A minibinder against a heavy-metal-associated domain-containing protein from Christensenella

A phenylalanine on one of the target's helices offered its ring to several binder side chains at once. It marked one end of a largely nonpolar site, with arginines at the other. The target was a heavy-metal-associated domain-containing protein from Christensenella, possibly a single domain of it, and the binder was a helical miniprotein of 81 residues. All structures and effects on binding were computed with a model, and none was measured.

Target sequence: MSGWKAGAIKSFFRVVINSDIPGRLRIKIKNFRLIPETGVNASLPYISKAFGILPGVKSARLNPKVGSLLIIYDPLKVNTKKILEWINIMIETGVKYAPVIARSGIREPARIEAFLIERLTRRVPDMEKTEEL

Starting binder: SLNELAYAIVGFILLPYVVEYIKKNGVPLEDEEEVAKASNEFFDKYFDKRKEIFEKLAEGEDEEAIEALEELLEEIEEDLQ

Backbone model:
């Protein structure tokens, strides 16, 4: 029911592949500078942890000034298609649960991050379906 | 500082509405300069209500901050019609 919100974010902050070789993916987020830098900086620990739960991802580093994301991964365990799908799932999770977190009154960063990471972890089995076509 | 992630959550809730504002004003999403201008106009237009929300969050008045956020979203939806 709130699919239009995720769609708006995905279309506006469209992800573009800058470099794609086995084990190393660099992407650029269009219109990234429109996101307030303080919000991006506050979210960096969550973004790093969120990629870390996807099996095969070794590291993910976001440059908060320009929206460049470098992902190092094990190409025997995960691929570019799955990583891009995971980004979509991260957006969907944020859209679904940001209002829930706001209404909860939880303010402590570690608790907010733990809540979102727990919800993302539930989505990991869905990535197996993506491989099956 | 301690509230920065909470502020980011509120900002994230607003992002789809920023996108709709930009589209409603006829700005192509590929036109990054005009998109930036329209985005600034959105945030300036709702500055007072956004300030109220963040002040209530800073004061620990979470229920009142959420009520103010819901009122802001209704105002934005009316303005976008």
């Amino acid at each position: 029911m709130s699919g239009w919100k995720a769609g708006a974010i995905k279309s506006f902050f469209r992800v573009v592949i800058n470099s794609d070789i086995p084990g190393r993916l660099r992407i650029k987020i269009k219109n990234f500078r429109l996101i307030p830098e303080t919000g991006v900086n506050a979210s960096l620990p969550y973004i790093s942890k969120a990629f870390g739960i996807l099996p095969g991802v070794k590291s993910a580093r976001l440059n908060p000034k320009v929206g460049s994301l470098l992902i190092i991964y094990d190409p025997l365990k995960v691929n570019t298609k799955k990583i891009l799908e995971w980004i979509n799932i991260m957006i969907e999770t944020g859209v679904k649960y940001a209002p829930v977190i706001a209404r909860s009154g939880i303010r402590e960063p570690a608790r907010i991050e733990a809540f979102l990471i727990e919800r993302l972890t539930r989505r990991v089995p869905d990535m197996e379906k993506t491989e099956e076509l | 500082s301690l509230n920065e992630l909470a502020y980011a959550i509120v900002g994230f809730i607003l992002l789809p509405y920023v996108v709709e504002y930009i589209k409603k004003n006829g700005v192509p999403l590929e036109d990054e300069e005009e998109v930036a201008k329209a985005s600034n106009e959105f945030f300036d237009k709702y500055f007072d209500k956004r300030k109220e929300i963040f002040e209530k969050l800073a004061e620990g008045e979470d229920e009142e901050a959420i009520e103010a956020l819901e009122e802001l979203l209704e105002e934005i939806e009316e303005d976008l019609q």

The binder's first helix lay along the site. Its second helix and the preceding loop helped surround that ring, target Phe12, while its third helix brought acidic groups to target Arg103 and Arg107. Each trial made replacements in the working design, the best binder up to that point, and was compared with it.

Trial 1. Leu15Ala with Glu32Lys lowered predicted affinity sharply. Binder Leu15 had rested against target Phe13, and binder Glu32 had formed a salt bridge with target Lys30. The variant could not be placed reliably on the target. Lost nonpolar bulk and repulsion between lysines were both plausible causes.

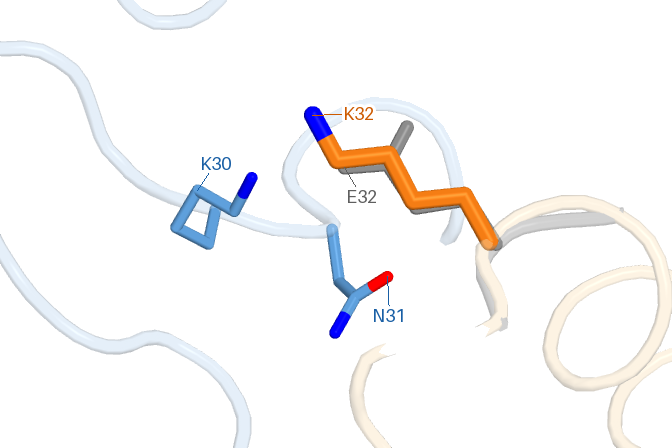
Glu32Lys near target Lys30 and Asn31, laid onto the earlier pose, with the old side chain gray, the new one orange and target residues blue. In every panel, a dashed line is a polar contact in that particular model; the text counts only contacts that most of the models share.

Trial 2. Asn3Val and Leu57Ile together underperformed badly in silico. Binder Asn3 and the backbone of binder Leu57 had hydrogen-bonded to target Arg107, and neither new residue kept a stable contact. The first helix also lost packing on target Gly39, Ala42 and Ala98. Valine cannot reproduce an amide's hydrogen bond, which may have contributed.

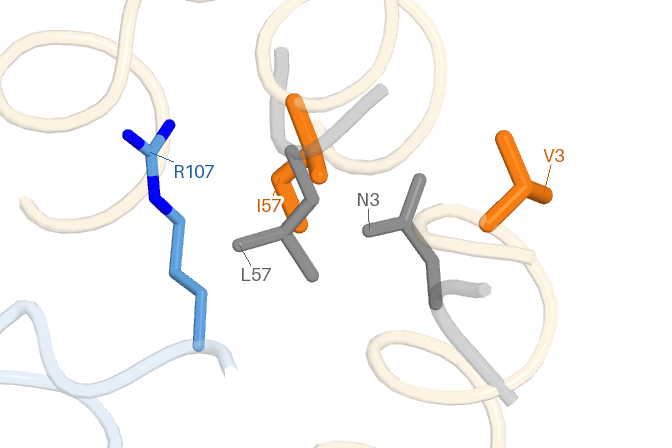
Leu57Ile and Asn3Val beside target Arg107.

Trial 3. With Phe12Thr and Ala58Gly, predicted affinity fell steeply. The binder's Phe12 had covered target Ile9, Gly94 and Val95, whereas threonine reached only target Ala98. Glycine gave up a marginal contact with target Arg107. The missing ring probably left a hollow, although glycine could also have loosened the second helix.

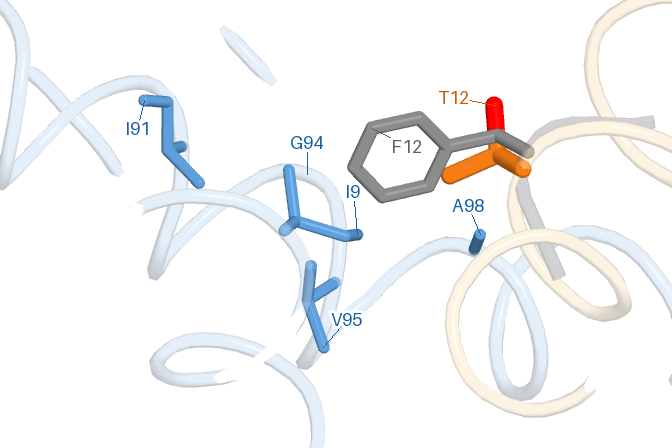
Phe12Thr among target Ile9, Ile91, Gly94, Val95 and Ala98.

Trial 4. The variant carrying Tyr21Phe and Ile66Val outperformed the working design in silico and took its place. Neither ring at binder position 21 touched the target consistently. Val66 still packed against target Arg103 but no longer reached target Ala102, so the contacts did not explain the gain.

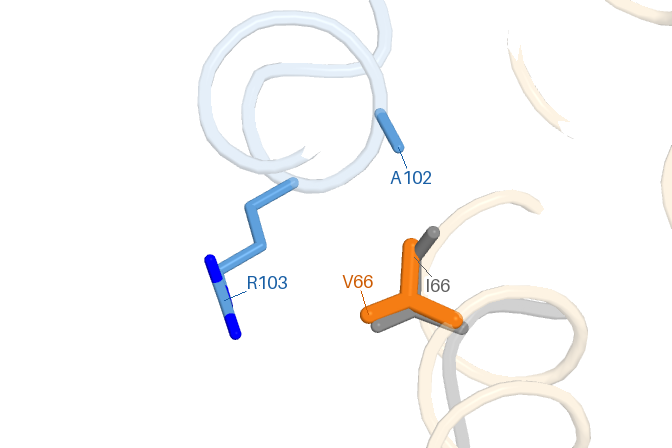
Ile66Val next to target Ala102 and Arg103.

Trial 5. Ile9Val, Lys23Phe and Leu57Ile brought a large fall in predicted affinity. Binder Ile9 had packed on target Ala98 and Ile101, Lys23 had grazed target Ser11, and Leu57 had engaged target Arg107. No dependable model of the complex emerged, leaving the cause unresolved.

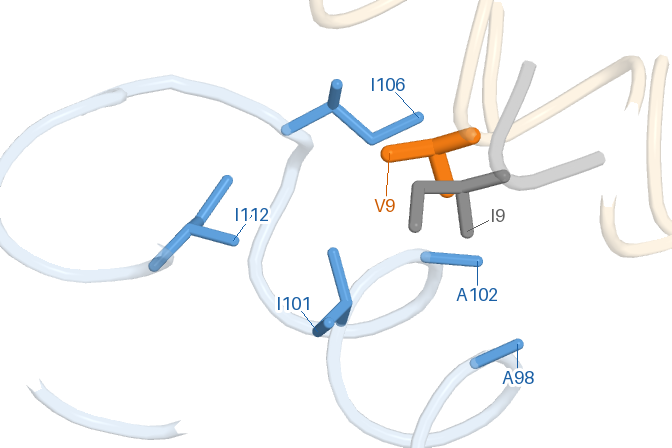
Ile9Val with target Ala98, Ile101, Ala102, Ile106 and Ile112.

Trial 6. Val35Tyr alone underperformed by a wide margin in silico. The tyrosine kept valine's contact with target Phe12 and also reached target Asn31 and Leu34. At the far end of the site, however, binder Leu5 lost target Ala42 and binder Leu57 stopped packing on target Arg107. The bulky ring may have wedged the binder out of position.

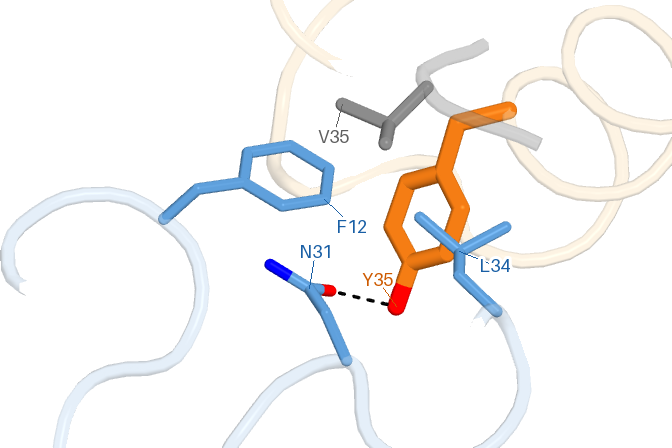
Val35Tyr beside target Phe12, Asn31 and Leu34.

Trial 7. Glu4Asp plus Asp62Glu cut predicted affinity severely. Binder position 4 only brushed target Ala42 in either form. Glu62 stayed against target Gly105 but lost aspartate's salt bridge to target Arg107, and binder Asn3 lost its hydrogen bond to that arginine. Both replacements conserved charge, suggesting that the placement of a carboxylate mattered.

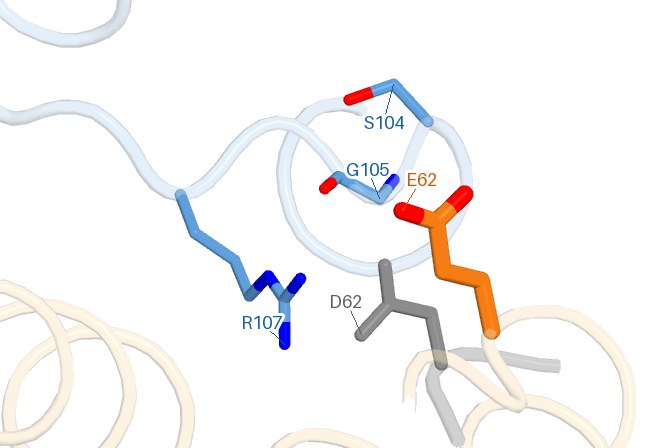
Asp62Glu near target Ser104, Gly105 and Arg107.

Trial 8. After Ile9Val, Leu57Ile and Glu70Tyr, predicted affinity fell. Binder Val9 held target Ile101 but not Ala98, and binder Ile57 kept only the backbone hydrogen bond to target Arg107. Tyr70 traded a salt bridge with target Arg103 for a glancing touch on target Pro99. Losing that charge pair was a likely cost.

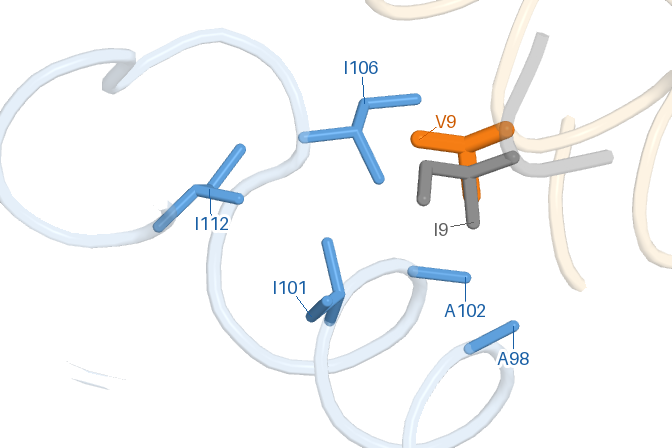
Ile9Val amid target Ala98, Ile101, Ala102, Ile106 and Ile112.

Trial 9. Ile9Val, Val35Ala and Glu70Asp raised predicted affinity, and all three entered the working design. Binder Val9 packed on target Ala98 and Ile101, Ala35 on target Phe12, and Asp70 kept the salt bridge to target Arg103. Binder Leu5 additionally reached target Glu113. Shorter side chains of similar chemistry may have allowed a closer fit, though none could be credited individually.

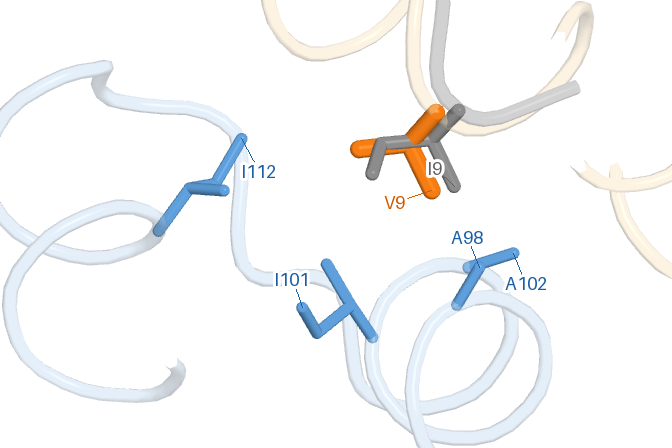
Ile9Val facing target Ala98, Ile101, Ala102 and Ile112.

Trial 10. Leu57Ile, now by itself, outperformed in silico and was carried forward. Both isomers packed against target Arg107, so the contacts offered no clear reason. The earlier losses with this replacement presumably arose from its companions or from the different background.

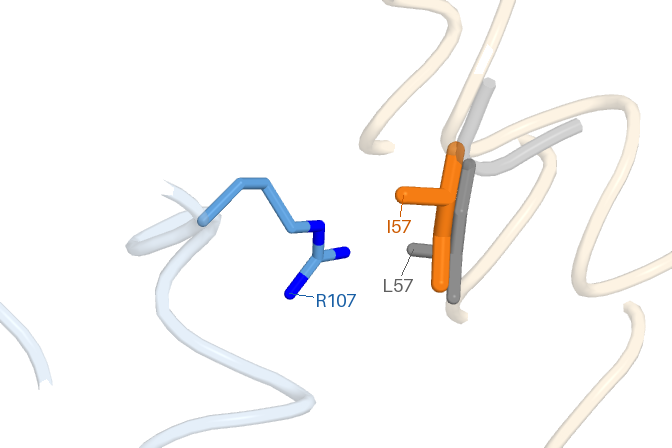
Leu57Ile against target Arg107.

Trial 11. Predicted affinity dropped with Leu5Ser and Ile22Val. Binder Leu5 had spanned target Ala42, Ser43, Pro109 and Ile112, of which serine retained only Pro109. Val22 still met target Phe12. A small polar residue probably left the leucine's niche underfilled, and new hydrogen bonds to target Asn31 did not compensate.

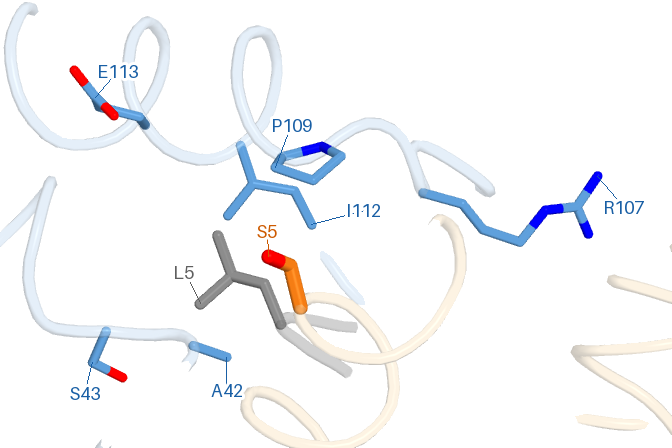
Leu5Ser among target Ala42, Ser43, Arg107, Pro109, Ile112 and Glu113.

Trial 12. Ala6Glu, Glu33Trp and Ala36Arg left the variant far behind the working design in silico. Binder Glu6 added a salt bridge to alanine's packing on target Arg107. Trp33 made no lasting contact, and Arg36, like the alanine before it, skimmed target Arg33 and Leu34. Packing on target Ser43, Gly105 and Ile112 was lost elsewhere. The added positive charge near target Arg33 may have been unfavorable, but the replacements were not separated.

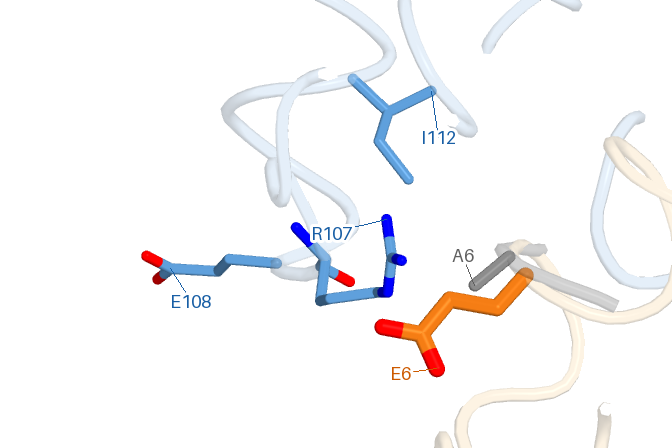
Ala6Glu near target Arg107, Glu108 and Ile112.

Trial 13. The single replacement Ile13Phe greatly reduced predicted affinity. Isoleucine had fitted against target Ala98 and Pro99, while phenylalanine kept only the proline. Contacts with target Leu34, Ser43 and Ile112 also disappeared. A rigid ring seemed too large to sit against this shallow stretch of helix without disturbing the rest of the interface.

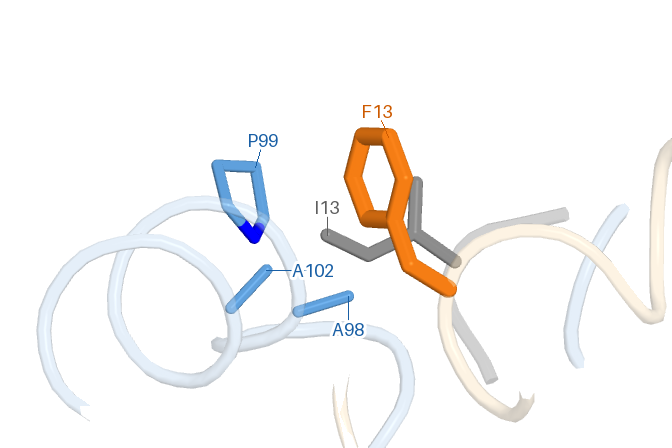
Ile13Phe beside target Ala98, Pro99 and Ala102.

Trial 14. Ile13Trp, Leu29Val and Ile57Val strongly underperformed in silico. Binder Trp13 extended beyond target Ala98 and Pro99 to Ala102 and Arg103. Val29 stayed on target Phe12 and gained a backbone hydrogen bond to target Asn31, while Val57 nearly lost target Arg107. As with phenylalanine at position 13, packing on target Leu34 and Ile112 vanished, again consistent with excess bulk.

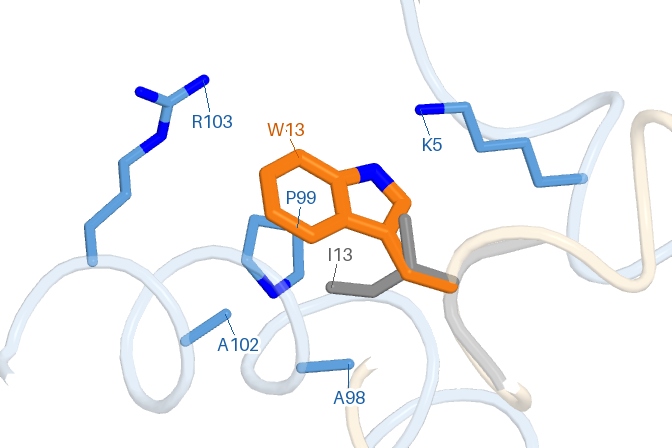
Ile13Trp with target Lys5, Ala98, Pro99, Ala102 and Arg103.

Trial 15. Combining Ala6Pro, Ala8Lys and Ile22His sent predicted affinity down sharply. The new residues kept their predecessors' partners, target Arg107, Gly39 and Phe12 respectively, but other binder residues lost packing on target Lys5, Ser43 and Arg107. Proline could have distorted the first helix, lysine could have crowded the close approach to the glycine, and histidine offered the ring a more polar neighbor.

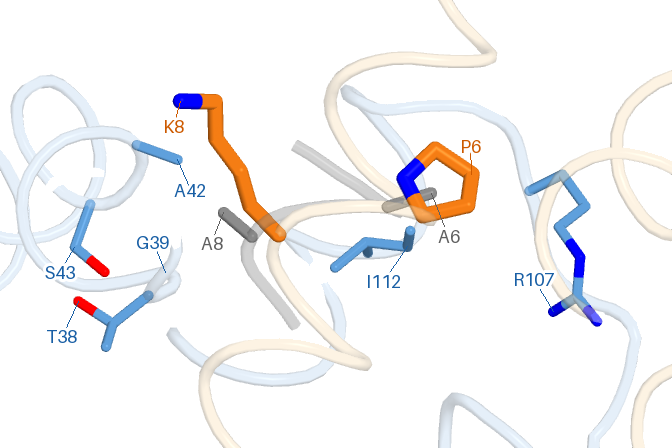
Ala8Lys and Ala6Pro near target Thr38, Gly39, Ala42, Ser43, Arg107 and Ile112.

Trial 16. For Leu2Arg, Leu15Arg and Ile22Gly, the fall in predicted affinity was large. Binder Leu2 had lain at the fringe of target Arg107 and Pro109, Leu15 on target Ile9 and Phe13, and Ile22 on target Phe12. The variant's position on the target became uncertain. A charge in a nonpolar patch and a glycine within a helix were both likely liabilities.

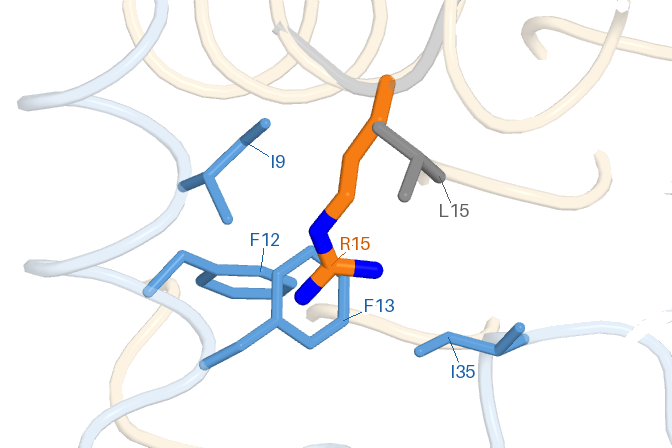
Leu15Arg, laid onto the earlier pose, with target Ile9, Phe12, Phe13 and Ile35.

Trial 17. Ile22Val paired with Ser39Val underperformed in silico. Binder Val22 now scarcely reached target Phe12, and Val39 only brushed target Leu34, against which serine had packed. Contacts with target Ala42 and Ile112 were also lost. Making position 39 more hydrophobic had not improved its fit, perhaps because valine's branching needed more room.

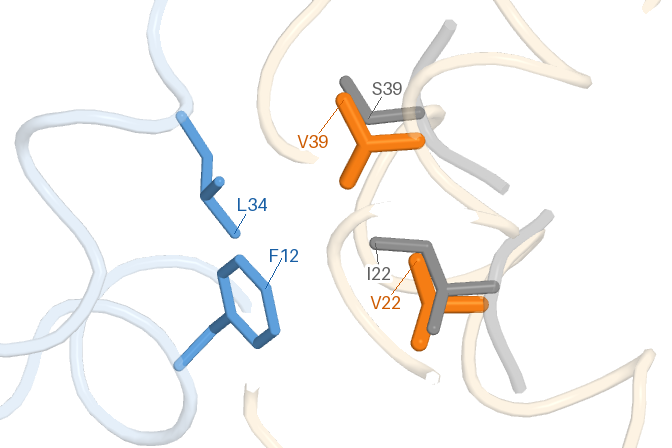
Ser39Val and Ile22Val beside target Phe12 and Leu34.

Trial 18. When Leu15Ala was made alone, predicted affinity fell markedly. Leucine had packed on target Ile9 and Phe13, whereas alanine just grazed Ile9. Packing on target Leu34, Arg107 and Ile112 went too. The leucine apparently helped seat the whole binder, and its removal could have sufficed for the loss in trial 1.

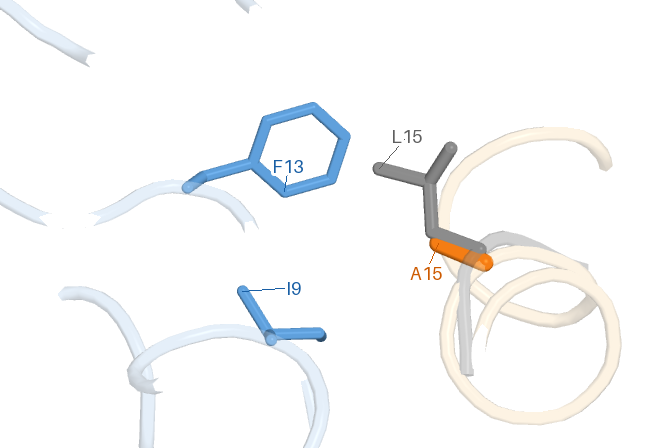
Leu15Ala facing target Ile9 and Phe13.

Trial 19. Ile13Val, Ile22Val and Leu29Pro underperformed heavily in silico. Binder Val13 remained on target Ala98 and Pro99, and Val22 and Pro29 on target Phe12. Despite some new contacts, binder Leu5 lost target Ala42 and Ser43, and binder Ala6 lost target Arg107. Trimming these side chains may have shifted the first helix, although the contacts did not identify a culprit.

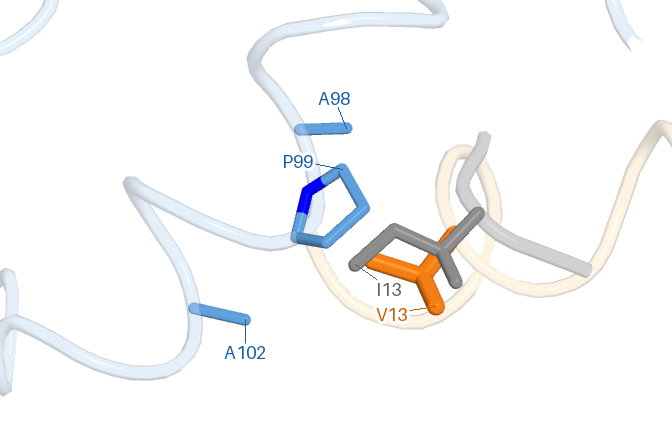
Ile13Val next to target Ala98, Pro99 and Ala102.

The best design was that of trial 10, carrying Ile9Val, Tyr21Phe, Val35Ala, Leu57Ile, Ile66Val and Glu70Asp. Its predicted affinity stood far above that of the starting binder, and its interface was modelled with confidence.

Final binder: SLNELAYAVVGFILLPYVVEFIKKNGVPLEDEEEAAKASNEFFDKYFDKRKEIFEKIAEGEDEEAVEALDELLEEIEEDLQ

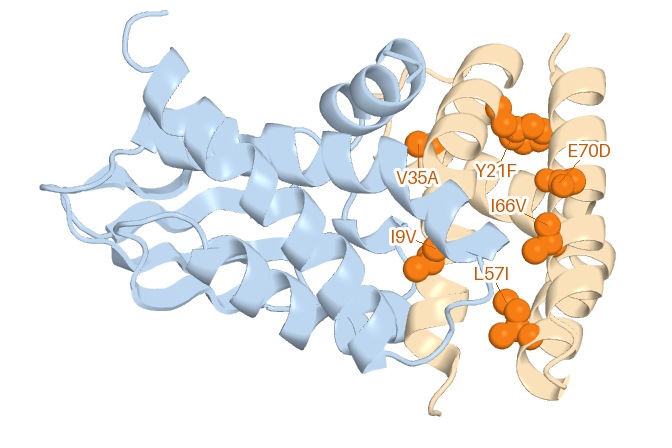
The final complex, with the target pale blue, the binder pale orange and side chains that differ from the start as orange spheres.

The predictions favored a closely fitted nonpolar face on the binder's first helix. The clearest preferences were for Leu15 against target Ile9 and Phe13, and for Ile13 rather than a ring against target Ala98 and Pro99. Combined replacements also pointed to Leu5 by target Pro109 and Ile112, a small residue at position 8 opposite target Gly39, Val9 against target Ile101, and an aromatic residue at position 12 over target Gly94 and Val95. Target Phe12 was best surrounded by aliphatic binder residues, Val19, Ile22 and Leu29, with a small one at position 35.

At the edges, the predictions favored binder acids of suitable length: Glu32 for target Lys30, Asp62 for target Arg107 and Asp70 for target Arg103, with binder Ile57 also packed against Arg107. They disfavored rings at binder positions 13 and 35, stripping back the large nonpolar side chains, and combinations that put charge, proline or glycine into the first helix. Extra local contacts brought no predicted benefit when packing elsewhere was lost.